# Recognizing a β-sheet face on an archaeal Aha1-like domain

A site built mostly from β-strands poses an awkward chemical problem. Nonpolar side chains lie next to hydroxyl groups and charges, so a binder has to cover the former without depriving the latter of partners. The target here was an archaeal Activator of Hsp90 ATPase homologue 1/2-like C-terminal domain-containing protein, and the binder was a helical miniprotein of 72 residues. All structures, like every rise or fall in binding, came from computation, and none was checked by experiment.

Target sequence: MAMSRPNLELVETARDRITIVADFPQLSPALLFDFWTSIDLLKKWWPPAAELQPELGGTYHFSWPKQDWHLRGKFSMFDRGKTLGFTWKWDHESIDVTRVTLLFHPMPNGGTKLTLLHEGYSKNSEAKKTRDEHIEGWTFFLRKLQEQGQEPKSLPS

Starting binder: MTEEELLAEVRQQFEDVLAEGKDEDALARVLIDAIVKKEDLPAEKVLPAISDEFDDALAEQERRRREAAEAQ

Predicted complex (target, then binder):
């Protein structure tokens, strides 16, 4: 059975968080989880360089050497194929640490429905602007992940 | 609202969707609404619990659909 275009929805929520729902009909929950936690799989869709300890309490460091961008955090929830949680801090951003939670749910066809909750943004204008930038980044990269098996061609700014 | 109260409400909403014979999208909407209602409740406890309730509702929906198809 051929799948129609995968869903990607930005859910209307409070201003201090982001909620996105995205479908991955070609990736099982366990495999999709591995795309977030395996260096070789991460590099297919997101950071060009990654170091991580893929376990509860482990740290991660994702980097974009050409831009000198560095994203760092720590895994706060780690249940393969079900739940992934991690803290989130870009070296260049002045806002405080935020938190991401991913919920993985099986679809009838063997794929995954992913729910992404990114929370902890302050209510000030700088945090609001940064939240909007993170929405744009999430939308772009989650669409790259939905393309499964294709290498990223370039990153939007 | 407490974690127990949220989870009890979520269970009832899943059951209402199941009893009305609505589709998987209606179950997913309950899930999304529950995540929104979580607000400041502890994510590490509440989100896996909501996720487990959704998984249970999906499995029950599949079971009811098979039973309905076999009855035809």
């Amino acid at each position: 059975m051929a799948m129609s275009r995968p869903n990607l929805e930005l859910v209307e929520t409070a201003r201090d968080r982001i909620t996105i729902v995205a479908d991955f009909p070609q990736l099982s929950p366990a495999l999709l989880f591995d795309f977030w936690t395996s260096i070789d799989l991460l590099k297919k869709w997101w950071p060009p360089a990654a170091e991580l300890q893929p376990e509860l309490g482990g740290t991660y460091h994702f980097s974009w050497p050409k831009q000198d961008w560095h994203l760092r955090g720590k895994f706060s929830m780690f249940d393969r194929g079900k739940t992934l949680g991690f803290t989130w801090k870009w070296d260049h951003e002045s806002i405080d640490v935020t938190r991401v939670t991913l919920l993985f749910h099986p679809m009838p066809n063997g794929g995954t429905k992913l729910t992404l909750l990114h929370e902890g943004y302050s209510k000030n204008s700088e945090a609001k602007k940064t939240r909007d930038e993170h929405i744009e980044g999430w939308t772009f990269f989650l669409r790259k992940l939905q393309e499964q098996g294709q290498e990223p061609k370039s990153l939007p700014s | 609202m407490t974690e127990e109260e949220l989870l009890a409400e979520v269970r009832q909403q899943f059951e209402d969707v199941l009893a009305e014979g609505k589709d998987e999208d209606a179950l997913a909407r309950v899930l999304i609404d529950a995540i929104v209602k979580k607000e400041d409740l502890p994510a590490e406890k509440v989100l896996p619990a909501i996720s487990d309730e959704f998984d249970d509702a999906l499995a029950e929906q599949e079971r009811r659909r098979r039973e309905a198809a076999e009855a035809q």

In the starting model, the binder's helix 2 laid Leu31, Ile32 and Ile35 across the target's sheet, while helix 3 ran past the target's Met77, Thr101, Leu103 and His105. The loop between these helices faced the target's Arg17 and Glu119. Each mutant was made from, and compared with, the best design up to that point, called the reference.

## The connecting loop and the helices beside it

Changing the binder's aspartate 40 to glutamine decreased the predicted affinity. Asp40, in the loop, had formed a salt bridge with the target's Arg17, whereas the neutral amide only brushed Asp16 and Arg17. The neighboring Glu39 also lost its backbone hydrogen bond to Arg17, suggesting that the charge pair had helped hold the loop in place.

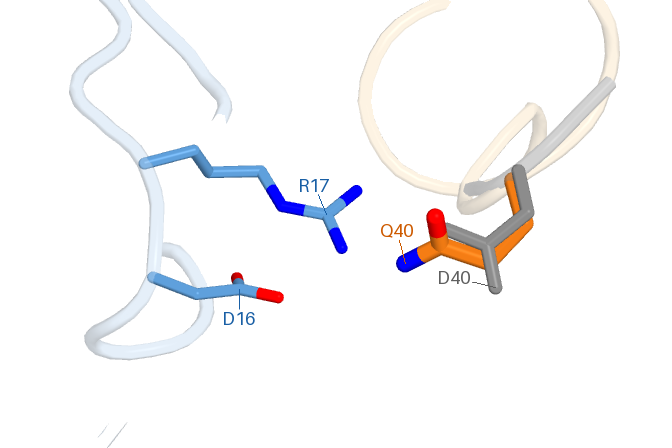
Aspartate 40 to glutamine beside the target's Asp16 and Arg17, with the old side chain in gray, the new one in orange and target residues in blue. Here and below, any dashes link polar atoms that lie close in one sampled model; some don't hold up in repeat predictions, and the text doesn't count them.

With glutamate 24 changed to proline, the binder was predicted to be much looser than the reference. Glu24, in helix 2, had rested against the target's Pro108, and the mutant could not be placed reliably. Proline may have disturbed the local backbone, or simply failed to supply what glutamate had offered.

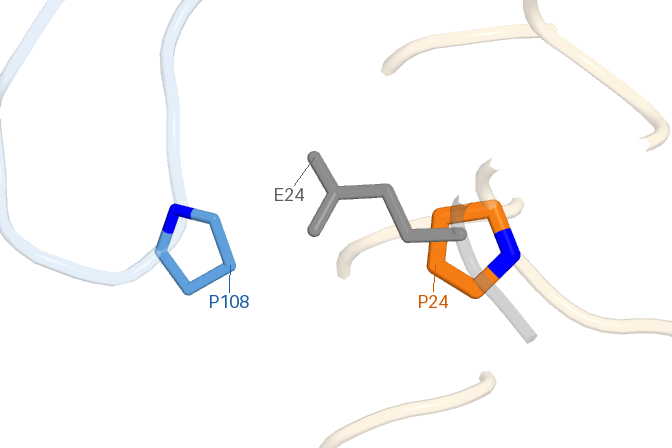
Glutamate 24 to proline near the target's Pro108, with the mutant laid onto the earlier pose.

Lysine 38 to leucine was a large computed loss for binding. From the loop, Lys38 had lain against the target's Leu117 and paired with Glu119, despite the nearby positive charge of Arg17. No dependable binding mode emerged with leucine, perhaps because the starting design relied on that salt bridge.

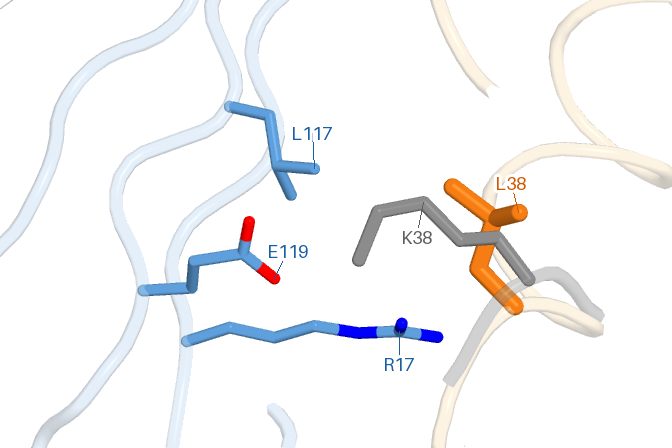
Lysine 38 to leucine, with the target's Arg17, Leu117 and Glu119.

Alanine 43 to leucine sharply loosened the modelled grip. Ala43, in helix 3, had only grazed the target's Met77, Thr101 and Glu119, and the mutant's position on the target was uncertain. A branched hydrocarbon was plausibly a poor neighbor for the hydroxyl and carboxylate there.

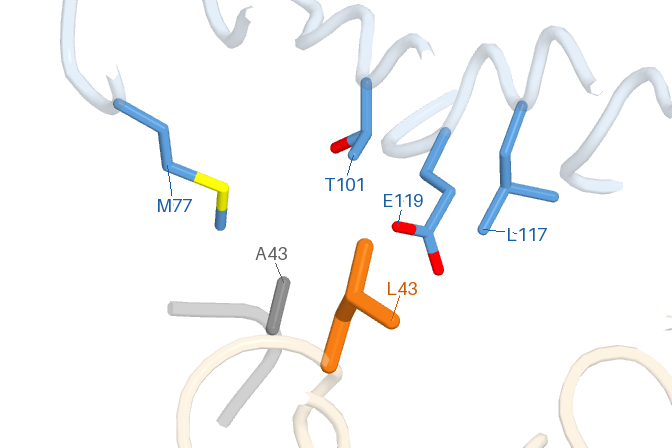
Alanine 43 to leucine, with the target's Met77, Thr101, Leu117 and Glu119.

A mutant combining arginine 29 to lysine with lysine 38 to leucine had greatly decreased predicted affinity. Arg29, in helix 2, had made no lasting contact with the target, while the loop replacement again removed the partner of the target's Glu119. No reliable complex was found, as with Leu38 alone, so Lys29 offered no evident rescue.

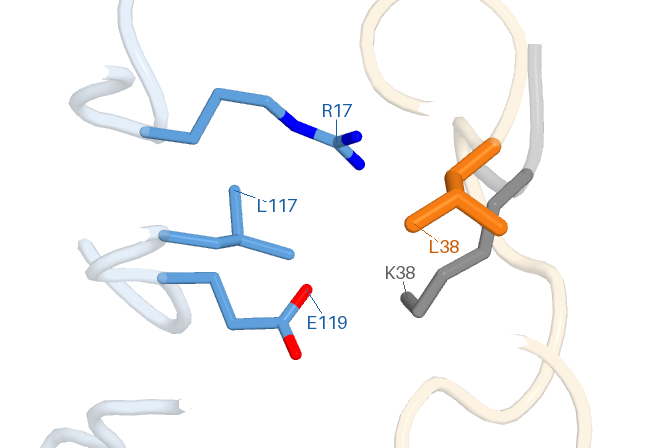
Lysine 38 to leucine in the double mutant, with the target's Arg17, Leu117 and Glu119.

Glutamate 24 to lysine left the binder likely far looser than the reference, by prediction, and without a trustworthy placement. Since proline had also fared badly here, the loss of glutamate was the common factor. Its modest contact with the target's Pro108 did not explain so large an effect.

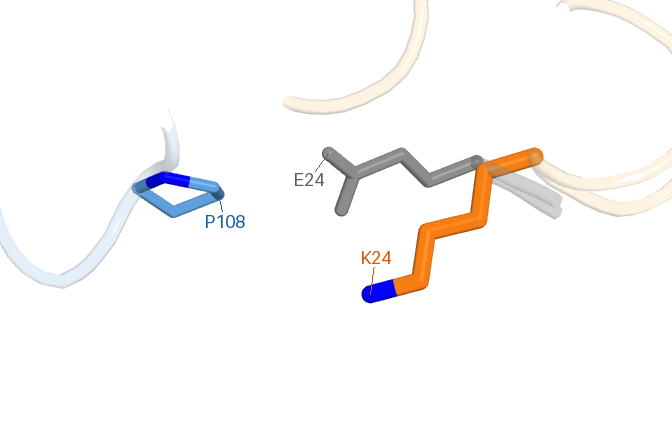
Glutamate 24 to lysine near the target's Pro108.

## The strands beneath the two helices

Alanine 43 to arginine was a predicted gain for binding, and this mutant became the reference. Where alanine had hardly reached the target, arginine formed a salt bridge with Glu119, hydrogen-bonded to Thr101 and lay against Arg99 despite their like charges. The contrast with leucine suggested that this spot rewarded polar reach more than bulk.

Elsewhere, the binder's Val36 met the target's Thr13, Leu47 met Leu117, and Asp55 gained a hydrogen bond to His105. Some contacts lapsed, including that of the binder's Ile32 with the target's Val21.

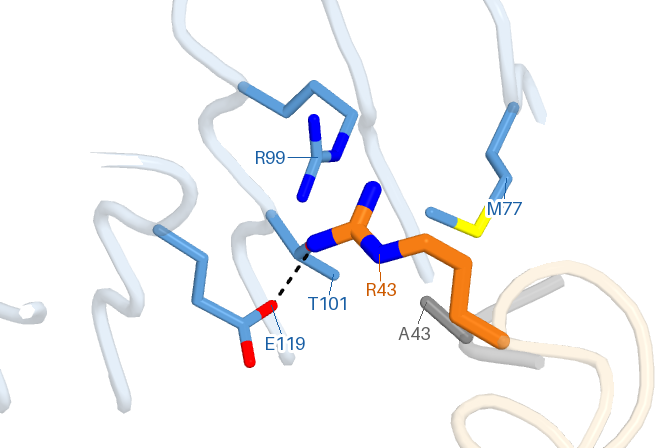
Alanine 43 to arginine, with the target's Met77, Arg99, Thr101 and Glu119.

The computed grip loosened when isoleucine 32 was changed to leucine. Ile32, in helix 2, had lightly touched the target's Val11, Thr13, Thr19, Val21 and Thr115. Leucine settled against Val21, but the binder's Lys38 lost its salt bridge with Glu119 and Arg43 left Arg99. Moving the branch point may have shifted the helix, trading distant contacts for a local one.

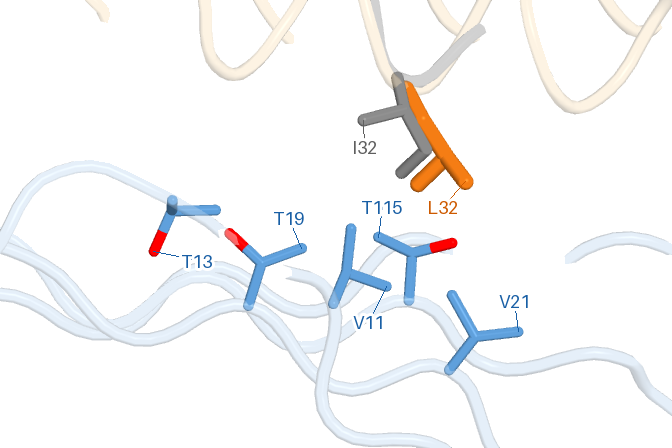
Isoleucine 32 to leucine, with the target's Val11, Thr13, Thr19, Val21 and Thr115.

## The edge around the target's His105 and Pro108

Aspartate 55 to glutamate greatly decreased the modelled affinity. Asp55, in helix 3, had hydrogen-bonded to the target's His105 and rested on Pro106. Glutamate kept the Pro106 contact but exchanged the hydrogen bond for a salt bridge with Lys82. The binder's Leu31 also left His105, and Lys38 parted from Glu119, so reaching the new charge partner may have pulled the interface out of register.

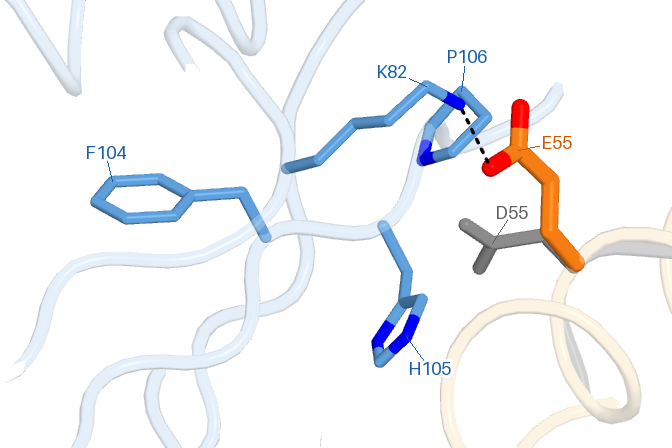
Aspartate 55 to glutamate, with the target's Lys82, Phe104, His105 and Pro106.

The glutamate 62 to arginine mutant was expected to bind far more loosely than the reference. Glu62, farther along helix 3, had only skimmed the target's Pro108, yet the mutant had no well-defined placement. That faint contact did not account for the result, although the charge reversal could have altered the binder's overall electrostatics.

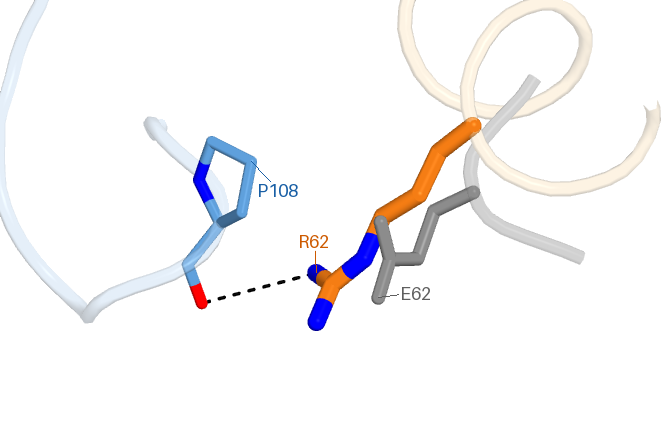
Glutamate 62 to arginine near the target's Pro108.

## The Arg17 and His105 flanks of the site

Valine 36 to alanine together with lysine 38 to leucine was a computed gain for binding, and both replacements entered the reference. Ala36, in helix 2, kept valine's contact with the target's Thr13. Leu38 gave up the salt bridge with Glu119 and only brushed Arg17 and Leu117, but it removed a positive charge beside Arg17. The binder's Ile35 gained a backbone hydrogen bond to that arginine, although Arg43 now lay near it too.

Leu38 had been damaging in the starting design. It may have become acceptable because Arg43 now satisfied Glu119, or because the smaller Ala36 let the helix settle differently. This mutant could not separate the two replacements.

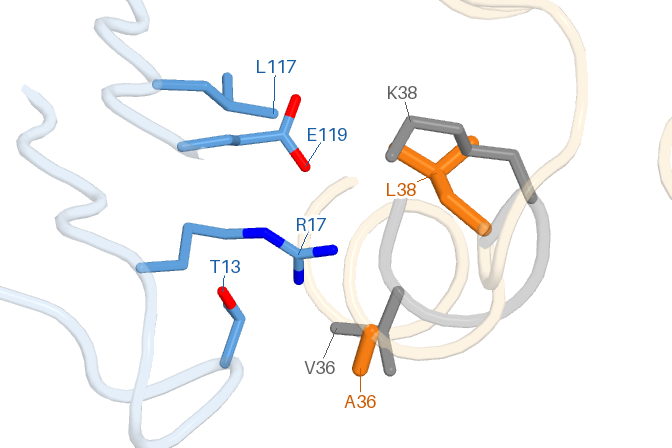
Valine 36 to alanine and lysine 38 to leucine, with the target's Thr13, Arg17, Leu117 and Glu119.

Phenylalanine 54 to tyrosine tightened the predicted grip and was carried forward into the reference. Both rings lay against the target's His105 from helix 3, and the added hydroxyl showed no hydrogen bond to the target. The benefit seemed to come from a reseating of helix 2, as the binder's Ala28 gained contact with Lys113, and Leu31 with Leu103 and Thr115. In exchange, Ser51 left Leu103 and Asp55 loosened from His105 and Pro106.

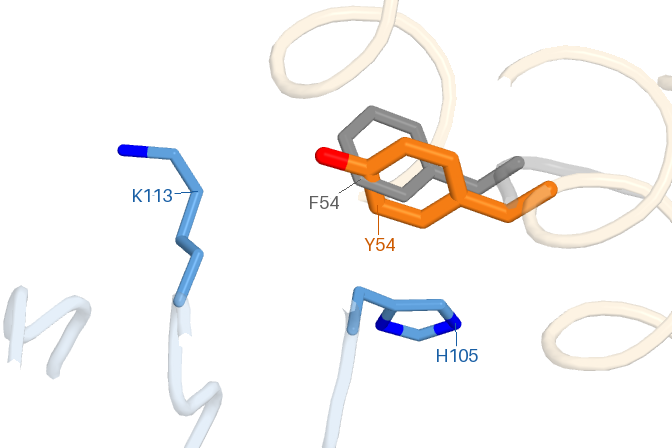
Phenylalanine 54 to tyrosine, with the target's His105 and Lys113.

The serine 51 to valine mutant's computed affinity decreased steeply, and no convincing complex was obtained. Ser51, in helix 3, had hydrogen-bonded to the target's His105, in part through backbone atoms. Valine lacked the hydroxyl and added bulk, probably spoiling a close polar fit.

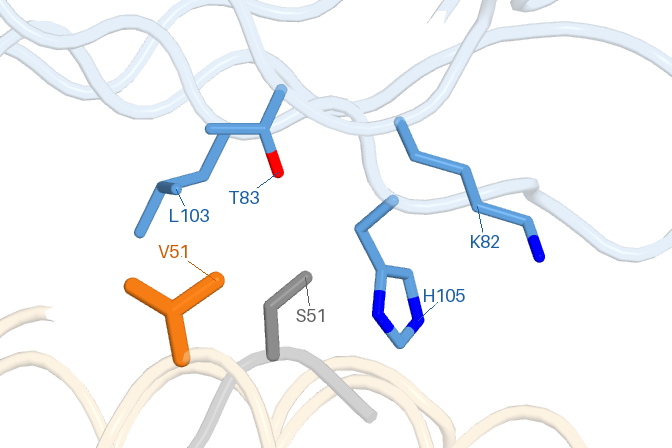
Serine 51 to valine, with the target's Lys82, Thr83, Leu103 and His105.

Leucine 38 to isoleucine gave a binder predicted to be much looser than the reference. Leucine's light touch on the target's Arg17 and Leu117 disappeared. Helix 2 also suffered, with the binder's Ala28 leaving Lys113, Leu31 leaving Leu103 and Ile35 leaving Thr13. Because these side chains are isomers, shape seemed to matter more than hydrophobicity.

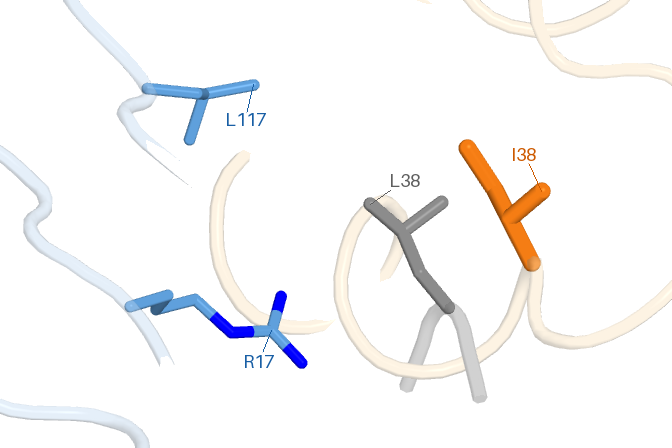
Leucine 38 to isoleucine, with the target's Arg17 and Leu117.

Leucine 38 to phenylalanine was a large modelled loss for binding. The ring found no steady contact with the target. Although the binder's Glu39 gained a salt bridge with Arg17, Ala28 lost Lys113, and Leu31 lost both Leu103 and Thr115. The loop residue appeared to influence how the whole of helix 2 sat.

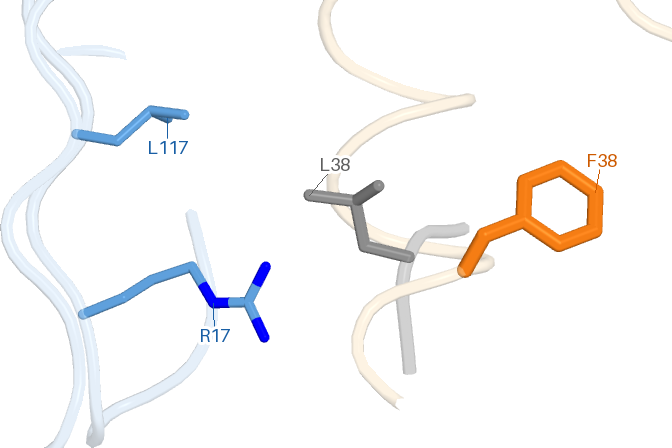
Leucine 38 to phenylalanine, with the target's Arg17 and Leu117.

With aspartate 55 changed to leucine, the predicted grip neither tightened nor loosened, and the reference kept its aspartate. Asp55 was by now only grazing the target, whereas leucine packed against Lys82, His105 and Pro106. These gains were apparently offset, since the binder's Leu47 left Leu103, and Ser51 and Leu58 each lost a contact with His105. As with glutamate, new contacts here came at a cost elsewhere.

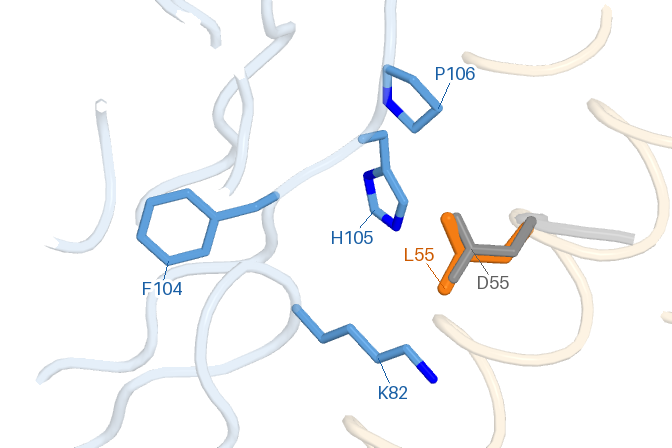
Aspartate 55 to leucine, with the target's Lys82, Phe104, His105 and Pro106.

Combining alanine 36 to isoleucine with tyrosine 54 to asparagine greatly decreased the expected affinity. Ile36 still met the target's Thr13, and Asn54 stayed against His105 and added a hydrogen bond. However, the binder's Ile35 lost its packing on Arg17, Leu58 left His105, and the backbone hydrogen bond between Ser51 and His105 vanished. Extra bulk at 36, the missing ring at 54, or both could have been responsible.

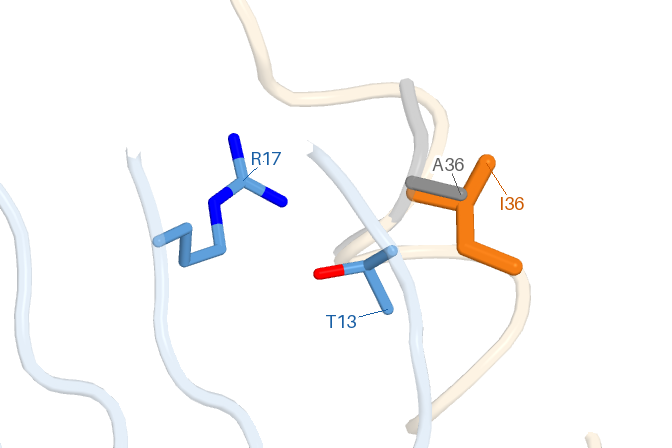
Alanine 36 to isoleucine in the double mutant, with the target's Thr13 and Arg17.

## The loop and the start of helix 3

Returning leucine 38 to lysine was predicted to make the binder far looser than the reference. The salt bridge with the target's Glu119 reappeared, but the binder's Ala28 and Leu31 lost their hold on Lys113, Leu103 and Thr115, much as with phenylalanine. This single reversal showed that leucine itself mattered in a binder carrying Ala36, Arg43 and Tyr54, probably by supporting the seating of helix 2.

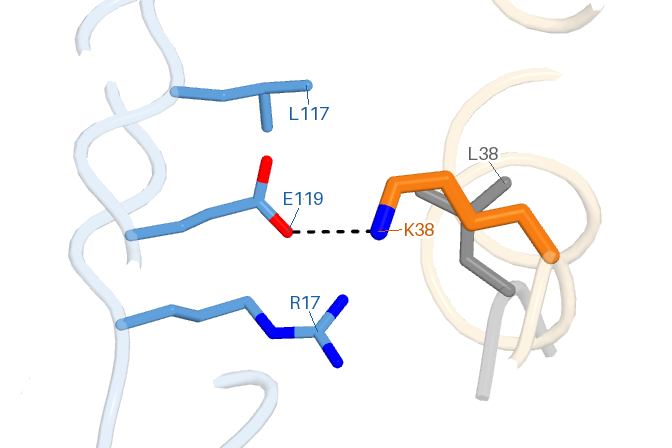
Leucine 38 to lysine, with the target's Arg17, Leu117 and Glu119.

Glutamate 44 to proline was a large predicted loss for binding. Glu44, early in helix 3, had lain against the target's Met77. Proline made no lasting contact, and the binder adopted a different pose. Either the missing packing or proline's constrained backbone may have unseated the helix.

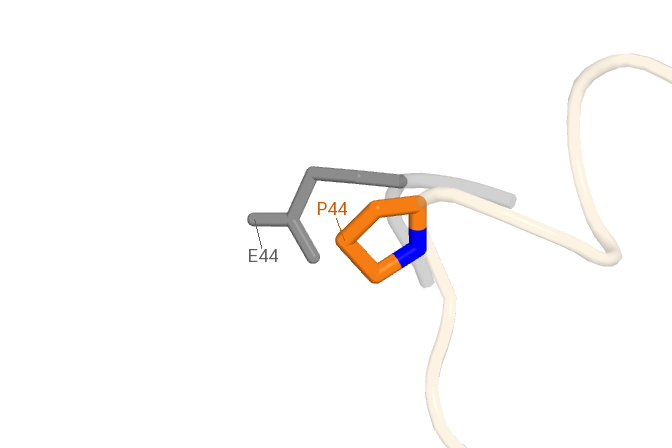
Glutamate 44 to proline, with the earlier binder laid onto the new pose and no target residue close enough to draw.

## The assembled interface

The best design carried four replacements: valine 36 to alanine, lysine 38 to leucine, alanine 43 to arginine and phenylalanine 54 to tyrosine. It was predicted to bind far better than the starting design, and its interface was modelled with confidence.

Final binder: MTEEELLAEVRQQFEDVLAEGKDEDALARVLIDAIAKLEDLPREKVLPAISDEYDDALAEQERRRREAAEAQ

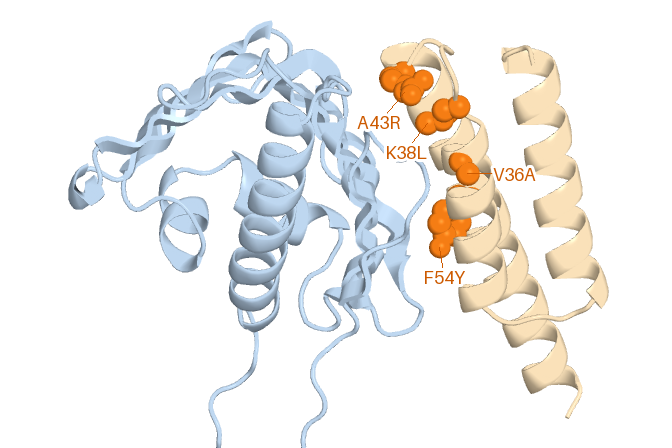
The final complex, with the target in pale blue, the binder in pale orange and side chains that differ from the start as orange spheres.

The predictions favored an aliphatic center, with the binder's Leu31, Ile35 and Leu47 covering the target's Leu103, Leu117 and neighboring threonines. At one flank, they favored arginine at binder position 43 to pair with the target's Glu119. At the other, His105 was best served by a small hydrogen-bonding serine at 51 and a tyrosine ring at 54, with Leu58 alongside. Small side chains at 28 and 36 sat against the target's Lys113 and Thr13. Leucine was preferred at 38 in the company of Ala36, Arg43 and Tyr54, although lysine had done better in the starting design.

The predictions also favored keeping Ile32 and the acidic residues at binder positions 24, 40, 44 and 62. They argued against proline at 24 or 44, positive charge at 24 or 62, leucine at 43, valine at 51, glutamate at 55, and isoleucine or phenylalanine at 38. A new salt bridge or hydrogen bond was not enough by itself, and the favored side chains were those that appeared to keep both helices seated on the sheet.